Biochemist: The target is an XRE family transcriptional regulator from Bacillales, possibly just one domain: MPINGYPKFKSYLVEFGIRQEEVAEILGMSREKLNTILNGRRNADFSMSEIIVLADRFKWSPEDVDRIFFTQNVANMQR

The starting antibody Fv is: VH: EVKLEESGGGLVQPGGSMKLSCVASGFNQLPYIINWVRQSPEKGLDWVAEIKKTLDGVVTHYAESVKGRFTISRDDSKNSVYLQMNNLRPEDTGIYYCTPNIHDENYWGQGTLVTVSA VL: DVVMTQTPLSLPVSLGDQASISCRSSQSLLNVFGIMQLHWFLQKPGQSPKLLIYKASNRASGVPERFSGSGSGTDFTLKISRVEAEDLGVYFCSQDFQTPWTFGGGTKLEIK

A model of the two together, with the target as the first chain:
């Protein structure tokens, strides 16, 4: 089975020194729940409202949102 | 919560240069988006510049009135943002604040006064 | 640039009165994610601006419940249900829908 999750988002967090605890606080969720989503366990995903909260907090463009949350599956199909 | 503290202001003659500093305290990381905003009696609150970490690297934006004269930069190892101001004009006089994106917390500090006067 | 028009410029009140301040933008401040990019600040004499209301209607941390924000699109209102002495000062609306950020001209809330 293909690995789900958000590897580009995880890479962005590491590159810019954003802690997973901070993301969990922004979204009002436990660190454990966030980790489940980020690693794609049990088909866990962000809700659209959670994605919107993050996009507003980080001032992402629609293109950024697409690249972070929606192009992982496309990127996984590239060579 | 991140607190941002401004410094480096003072009196300078027209045509002079000055470098402002903004230091994050209370946390171990500099916000990924920082803005400079200034305030004067004549113009009120006036946005100056933005530095932003993006997926494609660090980008900057400037108000038209300062473009080509001011340079915003960041040094994450020092939790600092800087505003290099060159060729200063009397209309650049004001209190300069650094602040992250506007959200649920107040980050506006005391600011640092820049006076450009002959 | 987005022009922010704030009225009135001066708002004299008695303590305990309700106060209402209007802000109008030259274009919609609703972003593509459905979030209104309009904020309110209070600047007390000799102090820096302090955030009161963010995203049109949300009170910032520590802001009393007597402050409320409303409106959408281009027309926004800040209300103070019962003015206290600590509320006196200058109120600004601002937008960060796009750069440059722009600000209203301010409303001075003062005692009659």
């Amino acid at each position: 089975m293909p690995i789900n999750g958000y590897p580009k988002f995880k890479s962005y967090l590491v590159e810019f020194g954003i802690r997973q605890e901070e993301v969990a606080e922004i979204l009002g969720m436990s660190r454990e729940k966030l980790n489940t989503i980020l690693n794609g366990r049990r088909n866990a995903d962000f809700s659209m409202s959670e994605i919107i909260v993050l996009a507003d907090r980080f001032k992402w463009s629609p293109e950024d949102v697409d690249r972070i949350f929606f192009t992982q599956n496309v990127a996984n199909m590239q060579r | 919560e991140v607190k941002l503290e401004e410094s480096g202001g003072g009196l300078v003659q027209p045509g002079g240069s000055m470098k402002l500093s903004c230091v994050a305290s209370g946390f171990n990381q500099l916000p990924y988006i920082i803005n400079w905003v200034r305030q004067s009696p004549e113009k009120g609150l006036d946005w100056v510049a933005e530095i932003k970490k993006t997926l494609d690297g660090v980008v900057t934006h400037y108000a038209e009135s300062v473009k080509g004269r001011f340079t915003i930069s960041r040094d994450d190892s020092k939790n600092s943002v800087y505003l290099q101001m060159n060729n200063l004009r009397p209309e650049d006089t004001g209190i300069y604040y650094c602040t992250p994106n506007i959200h649920d917390e107040n980050y506006w500090g005391q600011g640092t006064l820049v006076t450009v006067s002959a | 640039d987005v022009v922010m028009t704030q009225t009135p410029l001066s708002l004299p009140v008695s303590l305990g009165d309700q106060a209402s301040i209007s802000c109008r933008s030259s274009q919609s401040l609703l972003n593509v994610f459905g979030i209104m990019q309009l904020h309110w600040f209070l600047q007390k004499p000799g102090q820096s601006p302090k955030l009161l209301i963010y995203k049109a209607s949300n009170r910032a941390s520590g802001v009393p419940e007597r402050f409320s924000g409303s409106g959408s699109g281009t027309d926004f209102t800040l209300k103070i249900s019962r003015v206290e002495a600590e509320d006196l000062g200058v109120y600004f609306c601002s937008q960060d829908f796009q750069t440059p950020w722009t600000f209203g001209g301010g409303t001075k809330l003062e005692i009659k």

Where do they meet?

Structural biologist: The heavy chain reaches target Y12, I18, E22 and much of the stretch from R57 to I68. The light chain covers target I52, A55, P62 and V65, and both chains contact target K59. Numbering runs sequentially along each chain, not by an antibody scheme. All structures and binding effects here are computed, not measured.

Biochemist: Is F to W at light position 33, in CDR-L1, deleterious to binding?

Structural biologist: No, it is predicted to be advantageous. The tryptophan keeps phenylalanine's contacts with target I52, A55, P62 and V65, adds D56 and S61, and hydrogen-bonds to the W60 backbone. Its larger ring and NH group plausibly help here, though neighboring contacts change too. This becomes the best design so far.

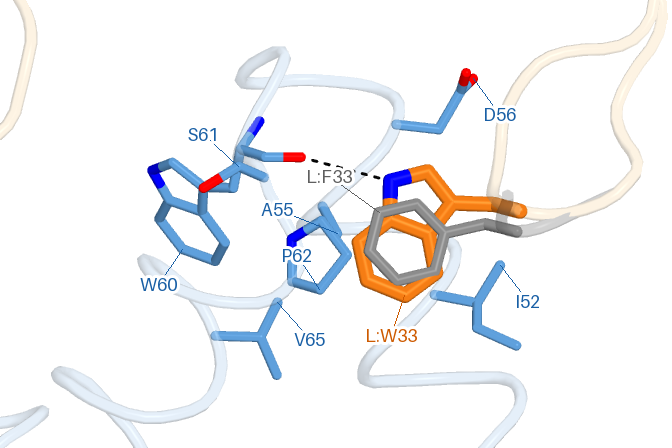
F to W at light position 33, old side chain gray and new orange, with target residues including I52, W60 and P62 in blue. Throughout, dashed lines are the polar contacts of just the one model drawn; the text counts only contacts that most of the models share.

Biochemist: Does the variant with K to H at heavy position 53, in CDR-H2, outperform that design?

Structural biologist: No, they are predicted to perform alike, so lysine stays. Both residues lie against target F16. Histidine loses the hydrogen bond to its backbone, which apparently matters little.

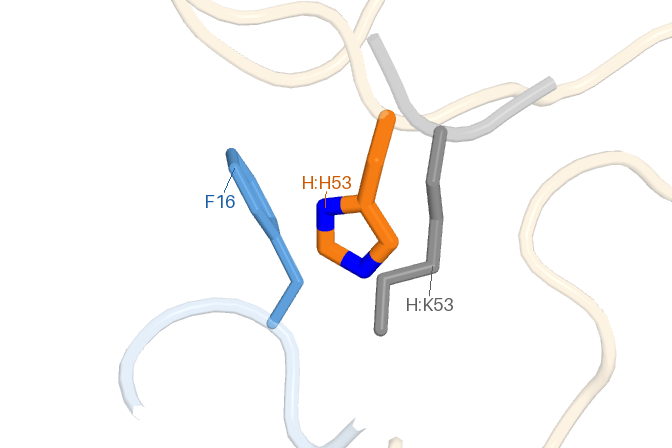
K to H at heavy position 53, with target F16.

Biochemist: Which direction does binding move with Y to I at heavy position 32, in CDR-H1, plus K to M at heavy position 52, in CDR-H2?

Structural biologist: Sharply downward in the prediction, so both are dropped. The tyrosine rests against target I18 and F58, and the lysine hydrogen-bonds to the target K59 backbone, which methionine's side chain cannot do. The variant has no reliable pose, so its contacts are unknown, and neither substitution can be singled out.

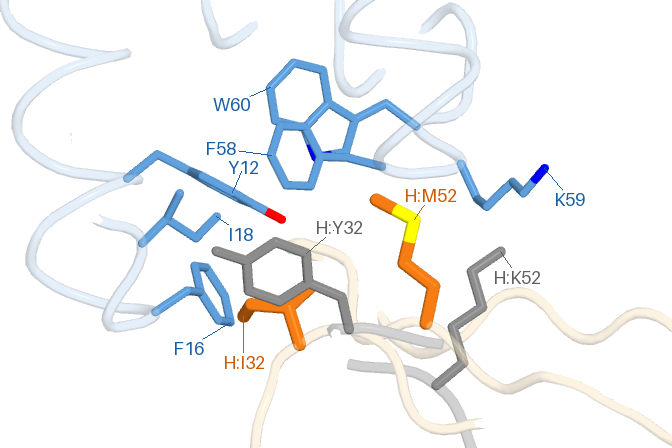
Y to I at heavy position 32 and K to M at heavy position 52, with target I18, F58 and K59.

Biochemist: With N to D at light position 31, in CDR-L1, would you expect a stronger or weaker binder?

Structural biologist: Stronger, by prediction, and it becomes the best design so far. The contacts don't explain it: a hydrogen bond to target D56 gives way to a negative charge beside that aspartate, normally an unfavorable arrangement.

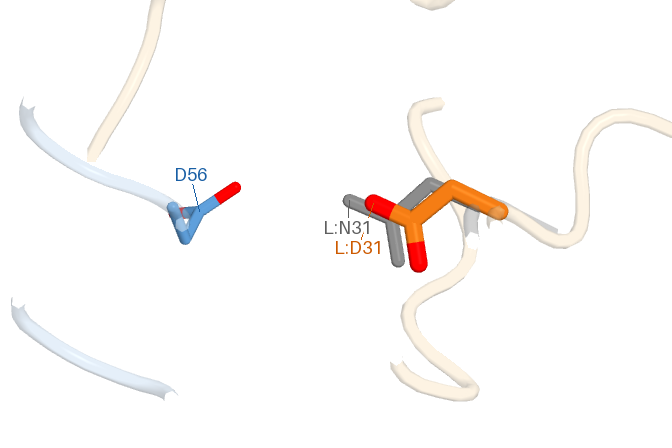
N to D at light position 31, with target D56.

Biochemist: Is K to R at heavy position 52 deleterious?

Structural biologist: Yes, severely so in the model, and lysine stays. Arginine keeps the charge and the hydrogen bond to the target K59 backbone, while light W33 loses touch with target S61. That seems too little to explain the drop; perhaps the bulkier tip fits poorly.

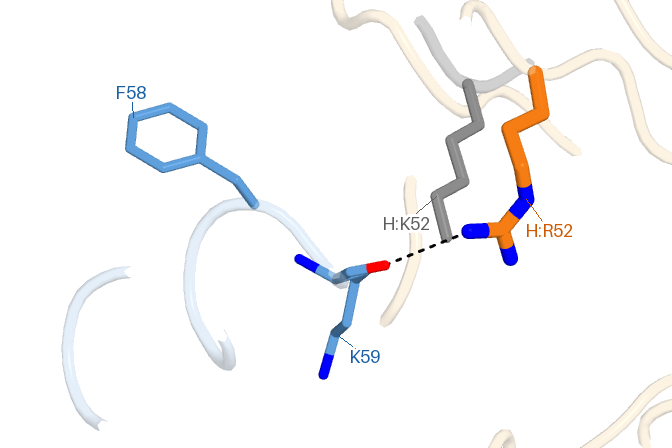
K to R at heavy position 52, with target F58 and K59.

Biochemist: Does M to I at light position 36, in CDR-L1, beat the best design so far?

Structural biologist: No, predicted binding is similar. Neither hydrophobic side chain makes lasting contact with the target, and methionine stays.

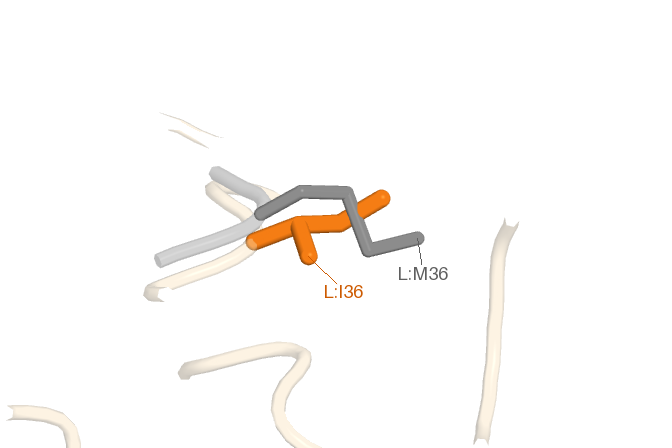
M to I at light position 36, with no target residue close enough to draw.

Biochemist: Which way does binding go with Q to I at heavy position 29, in CDR-H1, plus H to Y at heavy position 103, in CDR-H3?

Structural biologist: Steeply upward, as computed. Isoleucine gives up glutamine's hydrogen bond to the target G17 backbone and makes no stable contact, while tyrosine, like histidine, lies against target R57. The pose shifts: heavy L30 and P31 now meet target F16, and P31 meets target I18 as heavy Y32 leaves it. That hydrophobic packing may explain the gain, but neither substitution can take sole credit. Both enter the best design so far.

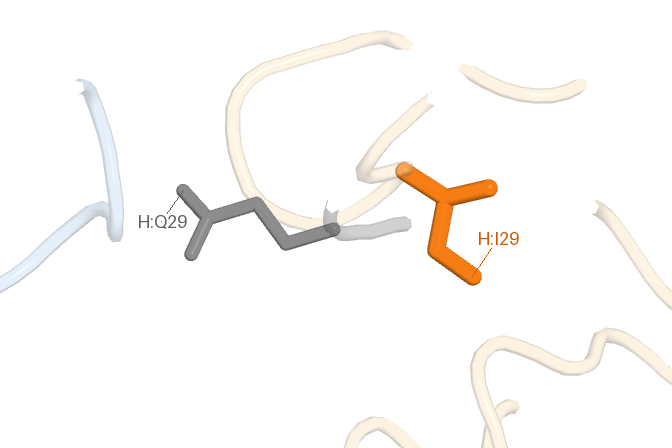
Q to I at heavy position 29, the old binder laid onto the new pose, with no target residue close enough to draw.

Biochemist: Would P to L at heavy position 31, in CDR-H1, make a stronger or weaker binder?

Structural biologist: A much weaker one is predicted, so proline stays. It sits against target F16, I18 and F58, and leucine trades F16 for E22. Heavy L30 also loses target F16, and heavy Y32 loses target E22 and F58. Proline's rigid ring probably shapes the loop for this patch.

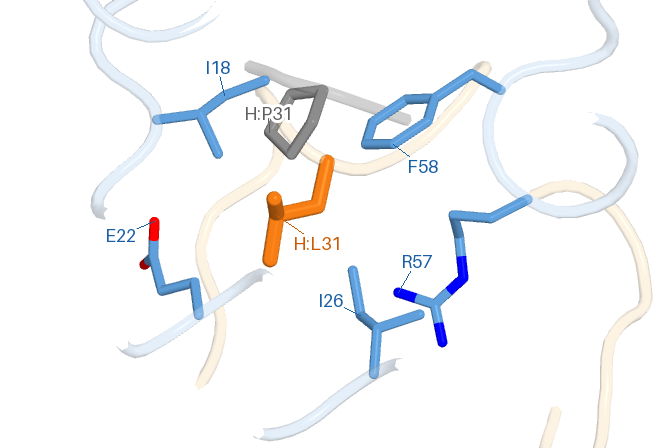
P to L at heavy position 31, the old binder laid onto the new pose, with target I18, E22 and F58.

Biochemist: Is K to R at heavy position 53 with T to V at heavy position 54, both in CDR-H2, harmful?

Structural biologist: Yes, the predicted loss is large, and neither is kept. Lysine now contacts target F16 and forms a salt bridge with E15, while threonine grazes F16. In the variant the pose shifts, arginine pairs with target D56 instead, and valine has no consistent partner. Heavy L55 leaves target Y12 and D64, so the new bridge seems poor compensation for a displaced loop.

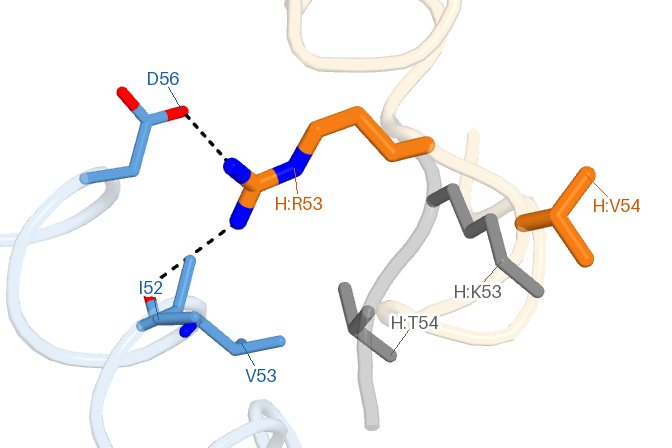
K to R at heavy position 53 and T to V at heavy position 54, the old binder laid onto the new pose, with target I52, V53 and D56.

Biochemist: Does E to S at heavy position 105, in CDR-H3, outperform the best design so far?

Structural biologist: No, they come out alike in the prediction, and glutamate stays. It only brushes target R57, and serine makes no regular contact. Heavy I102 takes up contact with that arginine as heavy N101 and Y103 release it.

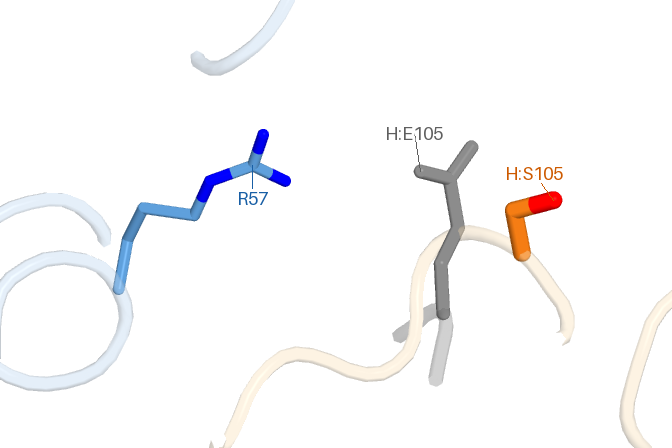
E to S at heavy position 105, with target R57.

Biochemist: Where does binding move on reverting W to F at light position 33?

Structural biologist: Nowhere; the prediction stays flat, and tryptophan is retained. Phenylalanine loses target S61 and the W60 backbone bond but still covers I52, A55, P62 and V65, and light I35 regains target I52. Tryptophan's earlier advantage seems to depend on the surrounding design.

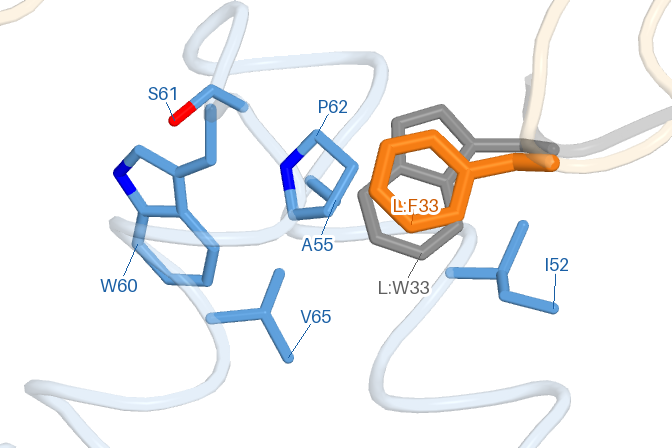
W to F at light position 33, with target I52, W60 and P62.

Biochemist: Is the binder stronger or weaker with Y to P at heavy position 103?

Structural biologist: Neither; modelled binding is comparable, so tyrosine stays. Proline still touches target R57 and adds D56. Heavy N101 loses its contacts, but salt bridges form from heavy E105 to target R57 and from light D96 to target K59. An aromatic ring looks dispensable here.

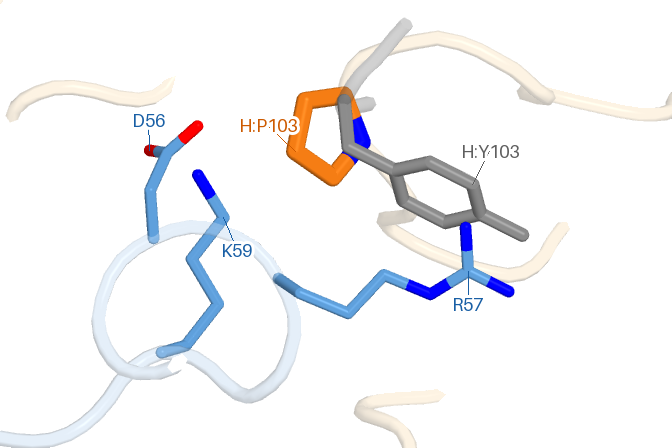
Y to P at heavy position 103, with target D56, R57 and K59.

Biochemist: Is Y to R at heavy position 32 with D to S at light position 96, in CDR-L3, deleterious?

Structural biologist: Yes, predicted binding falls, and both are dropped. Tyrosine hydrogen-bonds to target E22 and R57 and nestles against R57 and F58. Arginine bridges to E22 but loses that packing and puts positive charge near R57. Serine gives up aspartate's faint contact with target K59. Losing the ring is a plausible cause, though it isn't isolated.

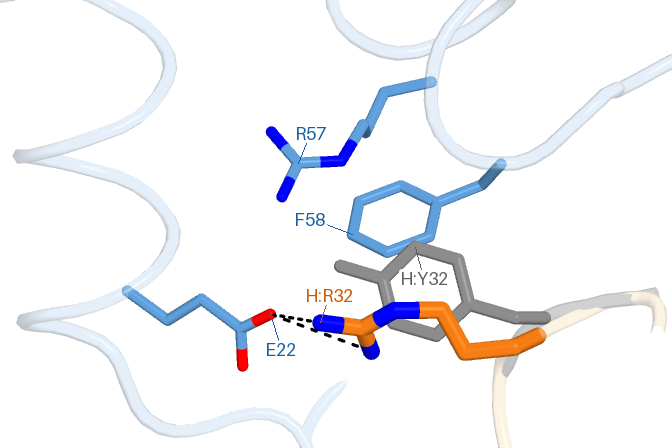
Y to R at heavy position 32, with target E22, R57 and F58.

Biochemist: Does I to R at heavy position 102, in CDR-H3, with Q to R at light position 37, in CDR-L1, beat the best design so far?

Structural biologist: No, it is predicted to underperform, and neither is kept. Isoleucine skims target K59, whereas its replacement presses against the like-charged target R57. At light 37, a hydrogen bond to target D56 becomes a salt bridge, but the arginine also abuts target K59. Repulsion at either spot may outweigh the bridge.

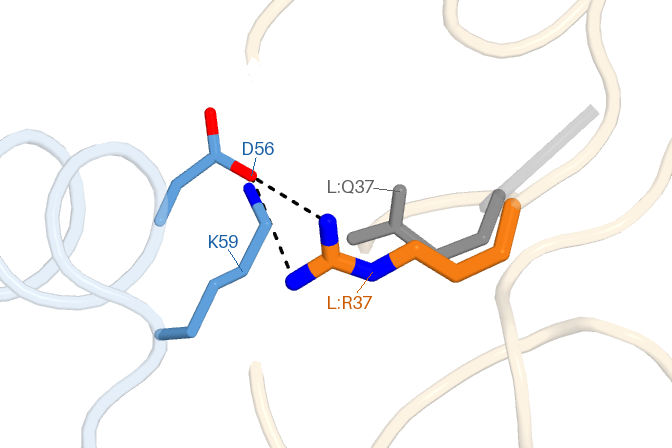
Q to R at light position 37, with target D56 and K59.

Biochemist: Which direction does binding take with I to M at light position 35, in CDR-L1?

Structural biologist: It holds level in the model, and isoleucine stays. Branched or flexible, either side chain leans against target D56.

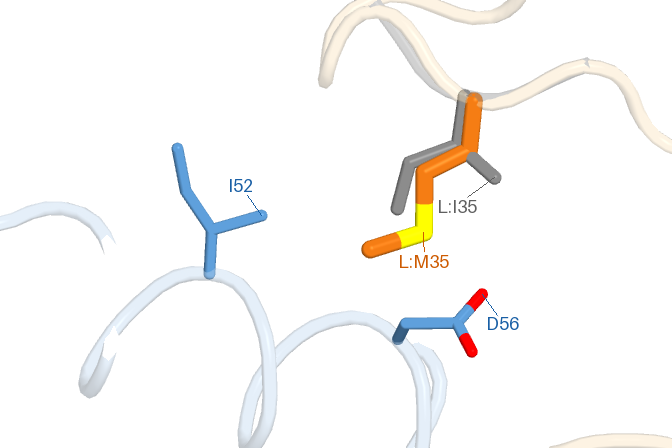
I to M at light position 35, with target I52 and D56.

Biochemist: Would N to L at heavy position 28, in CDR-H1, strengthen or weaken the binder?

Structural biologist: Neither, by prediction, so asparagine stays. Its hydrogen bond to the target G17 backbone becomes a nonpolar contact with G17. Heavy K53 also loses its bridge to target E15, suggesting that neither polar link is essential.

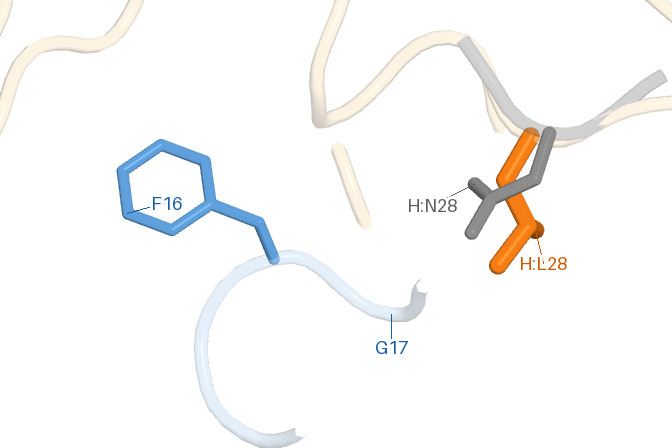
N to L at heavy position 28, with target F16 and G17.

Biochemist: Is K to L at heavy position 53 with T to Y at heavy position 54 detrimental?

Structural biologist: Yes, heavily so as computed, and both are dropped. Leucine keeps target F16 but loses E15. Tyrosine, like threonine, only grazes F16, and now target D64 too, which heavy L55 leaves. Since histidine at 53 and loss of the E15 bridge are tolerated elsewhere, I suspect the threonine, but it is never changed alone.

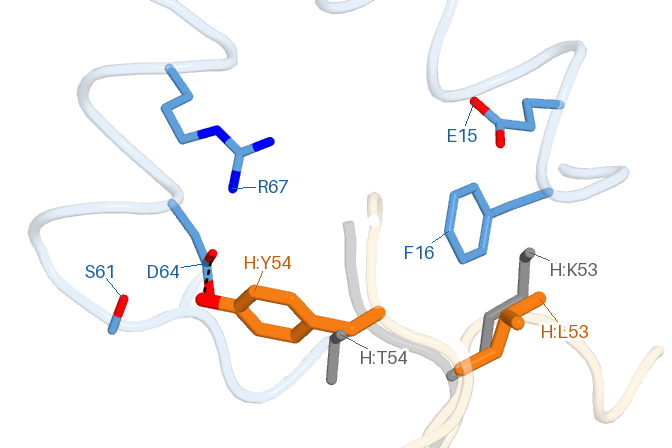
K to L at heavy position 53 and T to Y at heavy position 54, with target E15, F16 and D64.

Biochemist: Does I to L at heavy position 102 outperform the best design so far?

Structural biologist: No, the predictions are alike, and isoleucine stays. A glancing contact with target K59 gives way to packing against target R57, which heavy N101 and Y103 release. The loop seems to have interchangeable ways of meeting that arginine.

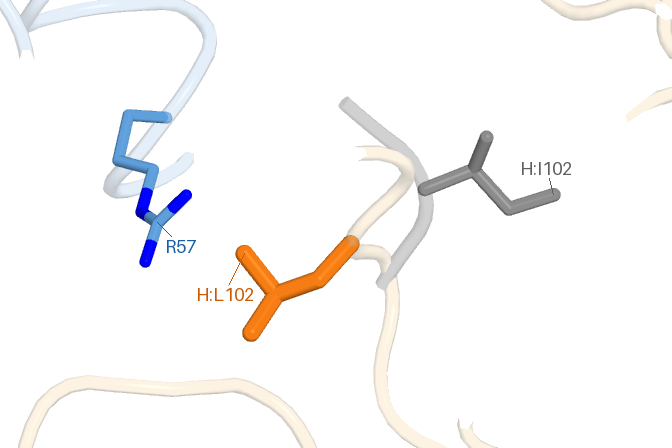
I to L at heavy position 102, with target R57.

Biochemist: Which design is best overall?

Structural biologist: The one with F to W at light 33, N to D at light 31, Q to I at heavy 29 and H to Y at heavy 103. It has a confidently modelled interface and is predicted to bind far better than the start.

Its sequence is: VH: EVKLEESGGGLVQPGGSMKLSCVASGFNILPYIINWVRQSPEKGLDWVAEIKKTLDGVVTHYAESVKGRFTISRDDSKNSVYLQMNNLRPEDTGIYYCTPNIYDENYWGQGTLVTVSA VL: DVVMTQTPLSLPVSLGDQASISCRSSQSLLDVWGIMQLHWFLQKPGQSPKLLIYKASNRASGVPERFSGSGSGTDFTLKISRVEAEDLGVYFCSQDFQTPWTFGGGTKLEIK

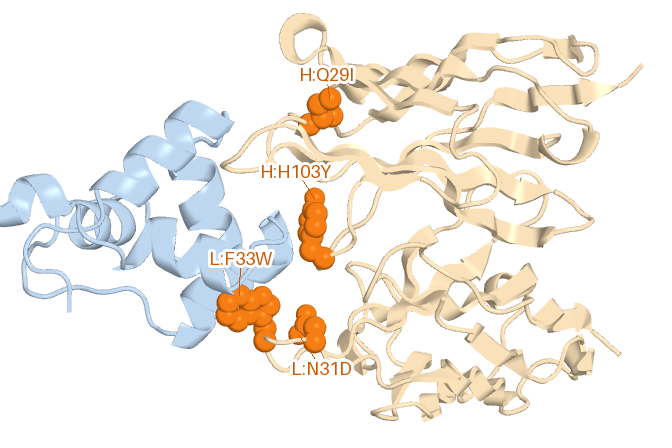
The final complex, target pale blue and binder pale orange, with side chains that differ from the start as orange spheres.

Biochemist: What does this target want from a binder?

Structural biologist: The predictions favor covering two hydrophobic patches. Target F16, I18 and F58 take heavy L30, a rigid proline at heavy 31 and, probably, tyrosine at heavy 32. Target I52, A55, P62 and V65 take an aromatic at light 33, either W or F. They also favor lysine at heavy 52 for the target K59 backbone, and aspartate at light 31 for reasons the contacts don't reveal. Heavy L55 and D56 meet target R67, though neither is varied.

Heavy 28, 102, 103 and 105 and light 35 and 36 tolerate the single substitutions tried. The predictions argue against arginine at heavy 52, leucine at heavy 31 and replacing heavy K53 and T54 together. They also caution against adding positive charge beside target R57 and K59, even when it brings a new salt bridge.